Biochemist: How does an antibody grip a helical surface crowded with carboxylates, which are costly to pull out of water, with a few aliphatic side chains among them? That is the problem at this site on a DUF3969 family protein from Bacilli.

The target is: MNNKQSLEKIILIKILGIVNALEENLITIEEAEKILFSPYTIELLKTKKVSNEVLDILILGTELEDVLSLIPDKLNDSLSEIKQLSFQLLKQKNKYEIDDKVLR

The starting Fv is: VH: EVKLQESGPSLVKPSQTLSLTCSVTGDFLYFHVRSWIRQFPGNRLEYMGFVLDSGHPNYNPSLKSRISITRDTSKNQYYLDLNSVTTEDTAVYYCANIKSPYWGQGTTVTVSS VL: DIELTQSPATLSVTPGNSVSISCRASQSLEDDDDENGLFWYQQKSHESPRLLIKYASTLLSGIPSRFSGSGSGTDFTLSINSVETEDLAVYFCQQRYQAHLTFGGGTKLEIK

This is the structural model for those sequences.
Amino acid sequence: MNNKQSLEKIILIKILGIVNALEENLITIEEAEKILFSPYTIELLKTKKVSNEVLDILILGTELEDVLSLIPDKLNDSLSEIKQLSFQLLKQKNKYEIDDKVLR
Amino acid sequence: EVKLQESGPSLVKPSQTLSLTCSVTGDFLYFHVRSWIRQFPGNRLEYMGFVLDSGHPNYNPSLKSRISITRDTSKNQYYLDLNSVTTEDTAVYYCANIKSPYWGQGTTVTVSS
Amino acid sequence: DIELTQSPATLSVTPGNSVSISCRASQSLEDDDDENGLFWYQQKSHESPRLLIKYASTLLSGIPSRFSGSGSGTDFTLSINSVETEDLAVYFCQQRYQAHLTFGGGTKLEIK
Repeated sequence: MNNKQSLEKIILIKILGIVNALEENLITIEEAEKILFSPYTIELLKTKKVSNEVLDILILGTELEDVLSLIPDKLNDSLSEIKQLSFQLLKQKNKYEIDDKVLR
Repeated sequence: EVKLQESGPSLVKPSQTLSLTCSVTGDFLYFHVRSWIRQFPGNRLEYMGFVLDSGHPNYNPSLKSRISITRDTSKNQYYLDLNSVTTEDTAVYYCANIKSPYWGQGTTVTVSS
Repeated sequence: DIELTQSPATLSVTPGNSVSISCRASQSLEDDDDENGLFWYQQKSHESPRLLIKYASTLLSGIPSRFSGSGSGTDFTLSINSVETEDLAVYFCQQRYQAHLTFGGGTKLEIK
């Protein structure tokens, strides 16, 4: 089992759940920070060698408070971007069966 | 900890584009609001704008027709482009983060023929 | 645009005396949580500005306790009790109430 690929898939699913809950006003940005969108989470995942593409999405998540406080009319655009990037990365993993000639 | 360093030309001709780079080293996670501030002769400070990691910018309205602030997160750099400069754009240019106490050392740019 | 008017433009003081610098905003800087988006900077010659006080009255860690800030709404004051020679600088207020950040014109503190 590739722990890195499995971890990244789990993170992307969590990101999509959090963004969906934020869009529906079911959780706050503060709650999202406690769950996943924090500097602590990003530093932890760096030590686990999570890809830069996933880390970049998490960084966008940690900026949501700045978007709300400084340019609030862009908040929905930021949430949509996080969602679309997460979809793109998940699609790459969903096309991946564990086969010997594609995996390393 | 966090260090910001401006780089670019010190002399730019009128009507050209002023292009500067801010290089960030240290704790990347504390630097979401990537801003530029300039200081004119006589000490007046002017906030020029910022860009977020998402690429969303916010510009000083007096500059918004001429300014572009962009970033390259893979290089830990962000950039200022100011079009159609005049001698009134002569200033010390700082990169800074409005959410933290960190400012660069500043780079002097003179606009002159 | 929120204009910030500082006074005086220049201030001369003998070391050991106290001074006050005024910053007046063209509109209230107080948000819905009674927090004031007013910040104070010190800039010594040939240096970049240094943040002293955030949110009108909160002194940053490492800043000497002789510096203090007060005020709310449109009227704010930076106070320096028992000025020292190292306090020679230009002092700026800054508002962060709106995303279009603006600065005061500066107050030059001179030592007699």

Structural biologist: Every structure and outcome here is a computed prediction, untested by experiment. I mark antibody residues HC or LC for heavy or light chain, numbered sequentially along each chain.

Biochemist: Does the HC H56A design bind less well than the starting one?

Structural biologist: Yes, it is predicted to bind less well. HC His56 lies against target Lys74 and hydrogen-bonds to Ser78. Alanine presumably gives up both, though its complex is too uncertain to inspect. Histidine stays.

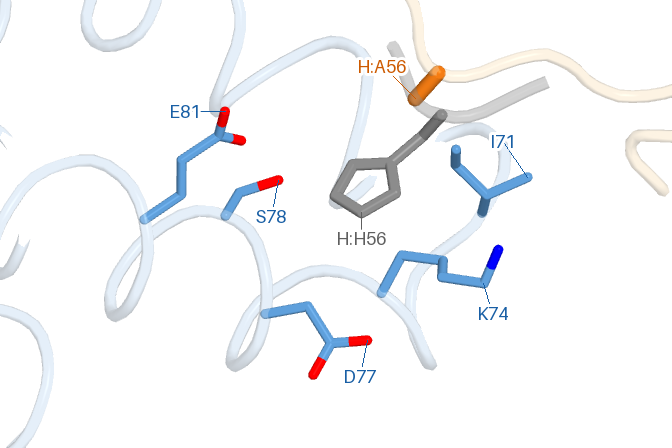
HC H56A is shown with target Ile71, Lys74, Asp77, Ser78 and Glu81, with the old side chain gray, the new one orange and target residues blue. These views use one predicted model apiece and draw its polar contacts as dashes; the text goes by what most predictions agree on, which may be fewer bonds.

Biochemist: Is LC A99E a better binder, a worse one, or equivalent?

Structural biologist: A better binder in the prediction, so it becomes the best design so far. Alanine grazes target Leu70, and glutamate grazes Leu70 and Ile71. Such faint contacts don't explain the gain.

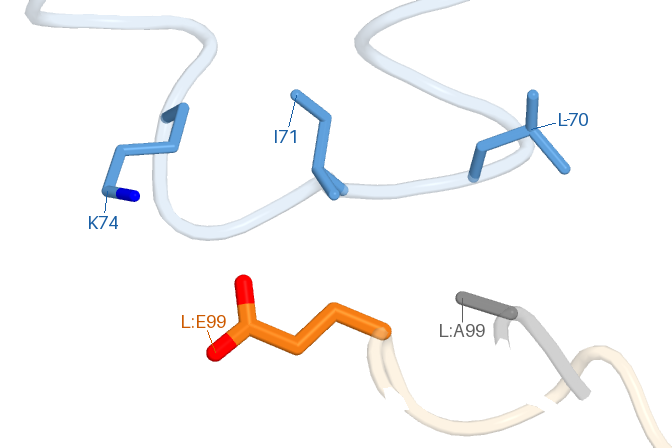
LC A99E is shown with target Leu70, Ile71 and Lys74.

Biochemist: Tell me what adding HC L29T does to affinity.

Structural biologist: It lowers predicted affinity sharply, so leucine stays. HC Leu29 rests against target Glu43, whereas the threonine design has no reliable placement. A shorter, more polar, beta-branched residue may lose that packing or disturb the loop.

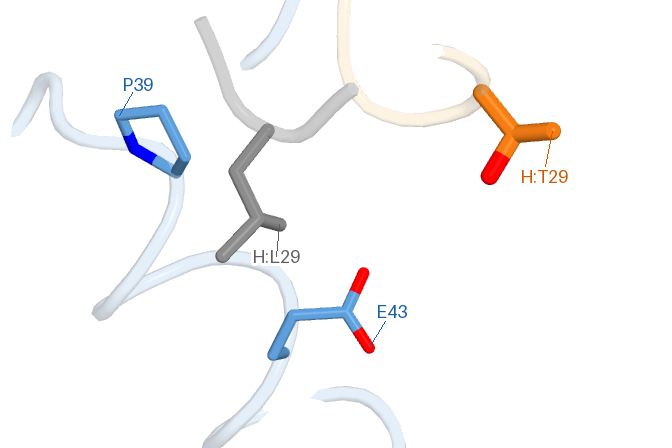
HC L29T is overlaid on the earlier design's pose, with target Pro39 and Glu43.

Biochemist: Which binds more tightly, HC K99Y or the best design so far?

Structural biologist: The best design so far is predicted to, so lysine stays. HC Lys99 forms salt bridges with target Glu65 and Asp66, hydrogen-bonds to Ser69 and leans on Leu70. Tyrosine keeps only the Leu70 contact, which suggests that packing cannot replace an ammonium group serving two carboxylates.

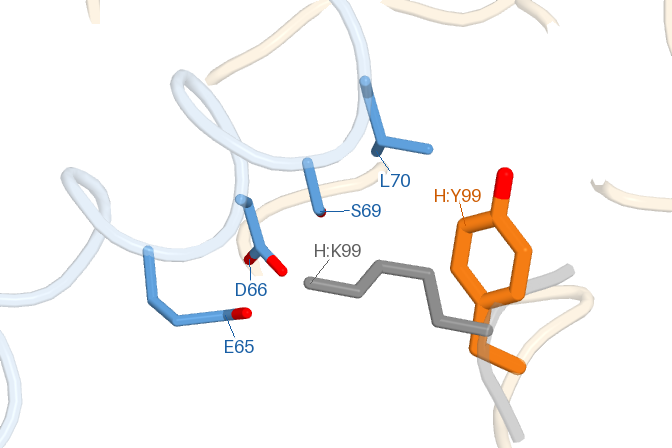
HC K99Y is shown with target Glu65, Asp66, Ser69 and Leu70.

Biochemist: Does HC D53E bind less well than the best design so far?

Structural biologist: No, about as well, as modelled. Both residues make a backbone hydrogen bond with target Glu63, and glutamate also reaches Ile59. The extra methylene apparently buys little while the charge is unchanged, and the substitution is not kept.

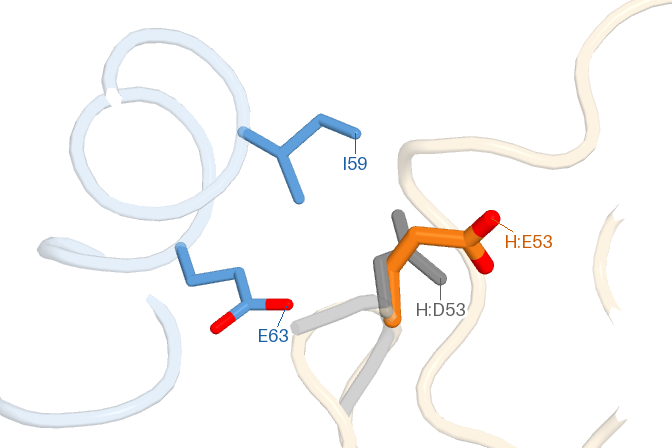
HC D53E is shown with target Ile59 and Glu63.

Biochemist: Evaluate LC E99Y: better, worse or equivalent?

Structural biologist: A far worse binder by prediction, so glutamate remains. LC Glu99 only brushes target Leu70 and Ile71, and the tyrosine design yields no dependable structure. The ring may be hard to accommodate, but the contacts leave the cause open.

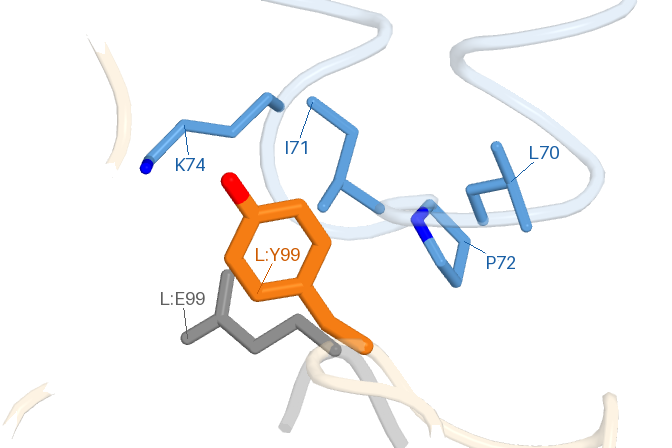
LC E99Y is overlaid on the earlier design's pose, with target Leu70, Ile71, Pro72 and Lys74.

Biochemist: What does LC Q98K do to affinity?

Structural biologist: It raises the computed affinity and is carried forward. Glutamine has no consistent contact, and lysine just skims target Leu70. Positive charge may suit the acidic surface generally, but no salt bridge appears to account for the gain.

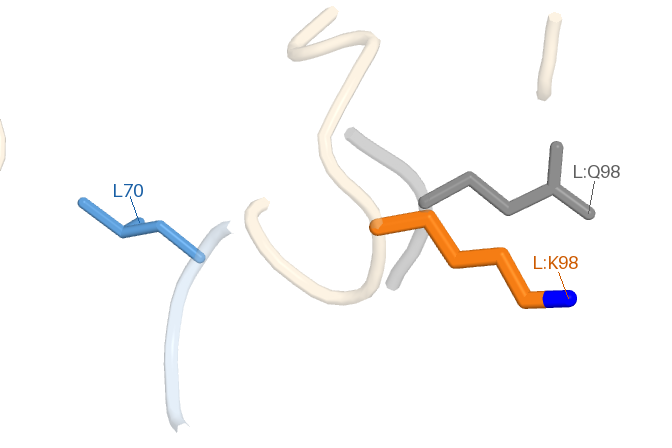
LC Q98K is shown with target Leu70.

Biochemist: Compare HC H56Q with the best design so far. Which binds more tightly?

Structural biologist: The best design so far, according to the prediction, so histidine stays. In this background HC His56 touches target Glu81 and hydrogen-bonds to it. Glutamine instead lies against Ile71 and Lys74, and the missing polar link probably outweighs that packing.

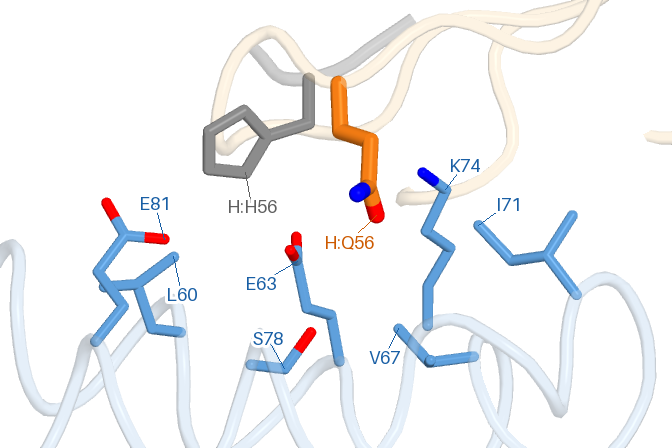
HC H56Q is shown with target residues including Ile71, Lys74, Ser78 and Glu81.

Biochemist: Does HC L52A bind less well?

Structural biologist: Yes, it is expected to bind far less well, and it is dropped. HC Leu52 sits against target Glu63, while the alanine design cannot be placed with confidence. I infer that this position needs more nonpolar bulk than a methyl group offers.

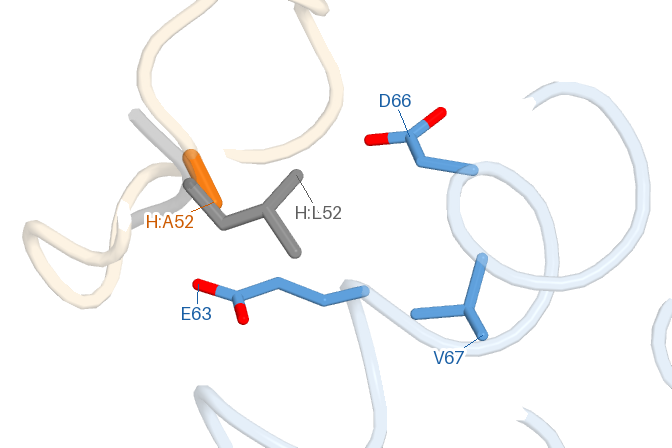
HC L52A is shown with target Glu63, Asp66 and Val67.

Biochemist: Is HC D53Y + LC Y97L better, worse or equivalent?

Structural biologist: Better in predicted binding, and both substitutions are kept. HC Asp53 here only grazes target Ile59 and Glu63. Tyrosine lies against Asp56 and Ile59, hydrogen-bonds to Asp56 and makes a backbone hydrogen bond with Glu63. Neither residue at LC 97 contacts the target consistently.

Elsewhere, HC Leu52 gains contact with target Ile71 as LC Glu99 loses it, HC Ser54 leaves target Leu60, and HC His56 loses its bond to target Glu81. A neutral hydrogen-bond donor plausibly suits this acidic patch, but this design alone cannot divide the credit.

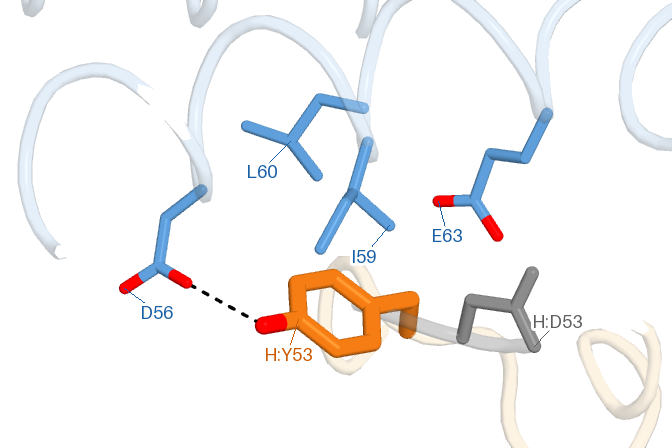
HC D53Y is shown with target Asp56, Ile59, Leu60 and Glu63.

Biochemist: Tell me what HC H32E + HC L52F does to affinity.

Structural biologist: It leaves predicted affinity about unchanged, and the pair is not kept. HC His32 hydrogen-bonds to target Thr62, whereas glutamate finds no lasting partner. HC Phe52 retains leucine's contacts with target Glu63 and Ile71 and adds Asp66 and Val67.

The antibody also shifts. Hydrogen bonds form from HC Tyr30 to target Lys46 and from HC His56 to target Glu81, while the one from HC Tyr53 to target Asp56 breaks. Gains and losses may cancel.

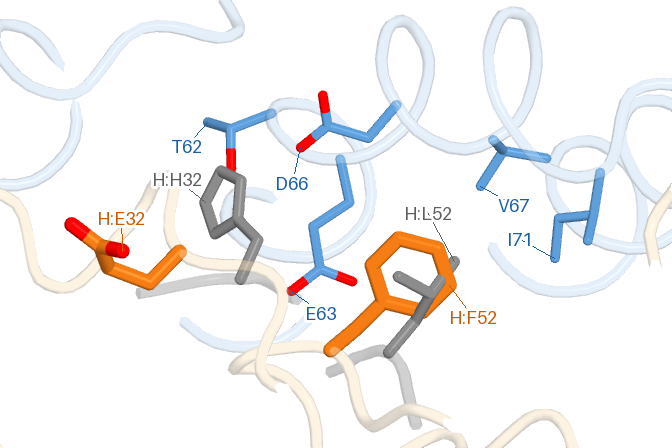
HC H32E + HC L52F is shown with target Thr62, Glu63, Asp66, Val67 and Ile71.

Biochemist: Which binds more tightly, HC Y53D or the best design so far?

Structural biologist: The best design so far, as computed, so tyrosine stays. Aspartate retains the backbone bond with target Glu63 but loses Asp56 and Ile59, and puts its negative charge close to that of Glu63. Because LC Leu97 is still present, this reversal isolates a contribution from HC Tyr53.

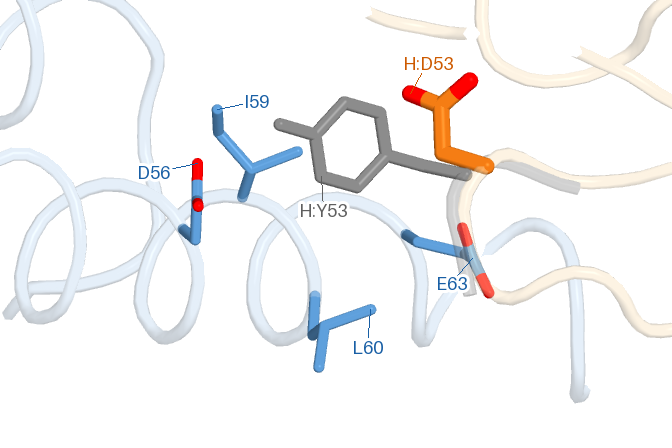
HC Y53D is shown with target Asp56, Ile59, Leu60 and Glu63.

Biochemist: And does HC Y53L bind less well?

Structural biologist: Yes, less well in the prediction, so it is set aside. Leucine preserves the contact with target Ile59 and the backbone bond with Glu63, but no longer engages Asp56. HC Leu52 also loses target Ile71.

New contacts from HC Tyr30 to target Pro39 and HC Ser54 to target Leu60 don't compensate, nor does a hydrogen bond from HC His56 to target Glu81. Tyrosine's reach and hydroxyl seem to add something beyond hydrophobicity.

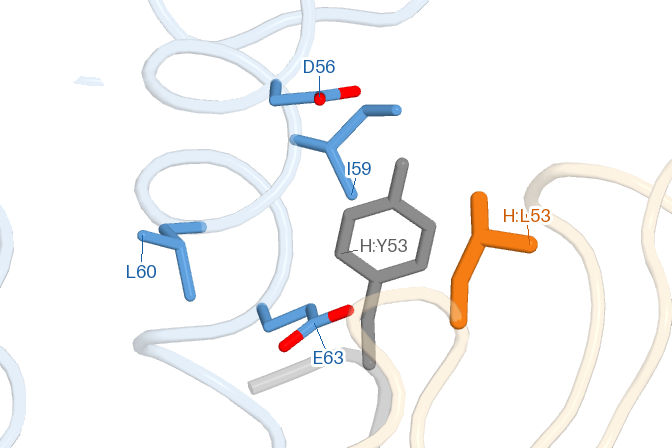
HC Y53L is shown with target Asp56, Ile59, Leu60 and Glu63.

Biochemist: Evaluate HC H56K: better, worse or equivalent?

Structural biologist: A better binder as modelled, and now the best design so far. HC His56 at this stage only skirts target Ile71, Lys74, Asp77, Ser78 and Glu81. Lysine settles against Ile71, Lys74 and Ser78, hydrogen-bonds to Ser78 and forms a salt bridge with Glu81. A long chain with a charged tip probably supplies packing and charge pairing together, which neither alanine nor glutamine can do.

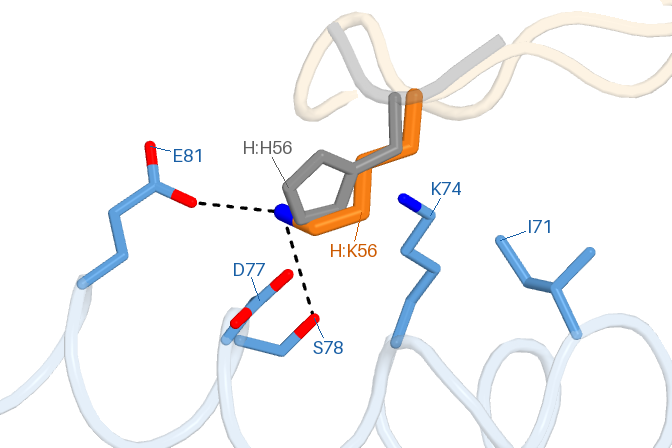
HC H56K is shown with target Ile71, Lys74, Asp77, Ser78 and Glu81.

Biochemist: What does HC V33P + HC L52F do to affinity?

Structural biologist: It lowers the predicted affinity, so neither substitution is kept. Proline, like valine, contacts target Asp66 and Leu70. Phenylalanine adds target Val67 to leucine's contacts, and HC Ile98 picks up target Leu70. However, HC Tyr53 loses its hydrogen bond to target Asp56, and HC Lys56 loses its packing against target Ile71 and Ser78. Those losses may explain the drop, but neither substitution can be blamed alone.

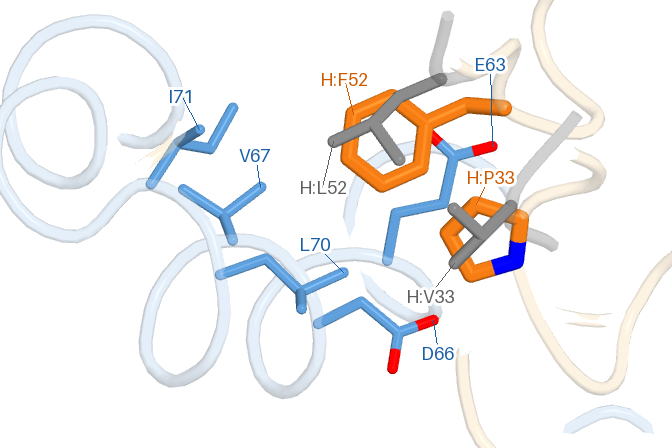
HC V33P + HC L52F is shown with target Glu63, Asp66, Val67, Leu70 and Ile71.

Biochemist: Which design is best overall?

Structural biologist: The one carrying HC D53Y + HC H56K + LC Y97L + LC Q98K + LC A99E. It is predicted to bind far better than the start, with a confidently modelled interface.

Its sequence is: VH: EVKLQESGPSLVKPSQTLSLTCSVTGDFLYFHVRSWIRQFPGNRLEYMGFVLYSGKPNYNPSLKSRISITRDTSKNQYYLDLNSVTTEDTAVYYCANIKSPYWGQGTTVTVSS VL: DIELTQSPATLSVTPGNSVSISCRASQSLEDDDDENGLFWYQQKSHESPRLLIKYASTLLSGIPSRFSGSGSGTDFTLSINSVETEDLAVYFCQQRLKEHLTFGGGTKLEIK

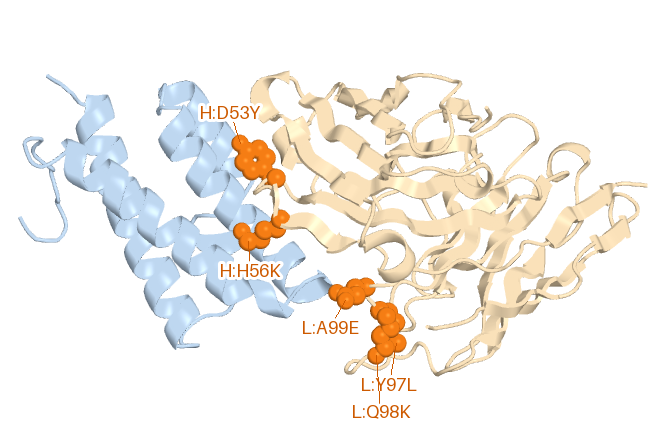
The whole final complex is shown with the target pale blue, the antibody pale orange and the side chains that differ from the start as orange spheres.

Biochemist: So what does this target want from a binder?

Structural biologist: The predictions favor heavy-chain loops that give the carboxylates partners. That means lysine at HC 99 for target Glu65 and Asp66, lysine at HC 56 for target Glu81, and tyrosine at HC 53 to bond with target Asp56 while covering Ile59. HC Ser54 and HC Tyr30 add hydrogen bonds to target Glu63 and Glu43, respectively.

They also favor a sizeable nonpolar residue at HC 52, against target Glu63 and Ile71, while HC Val33 and HC Phe50 cover target Leu70. Leucine is preferred to threonine at HC 29, and LC Lys98 and LC Glu99 help for reasons the contacts leave unclear.

They argue against trimming HC 52 or HC 56 to alanine, putting tyrosine at position 99 of either chain, or replacing HC Tyr53 with aspartate or leucine. Extra packing that costs an existing polar link is no sure gain.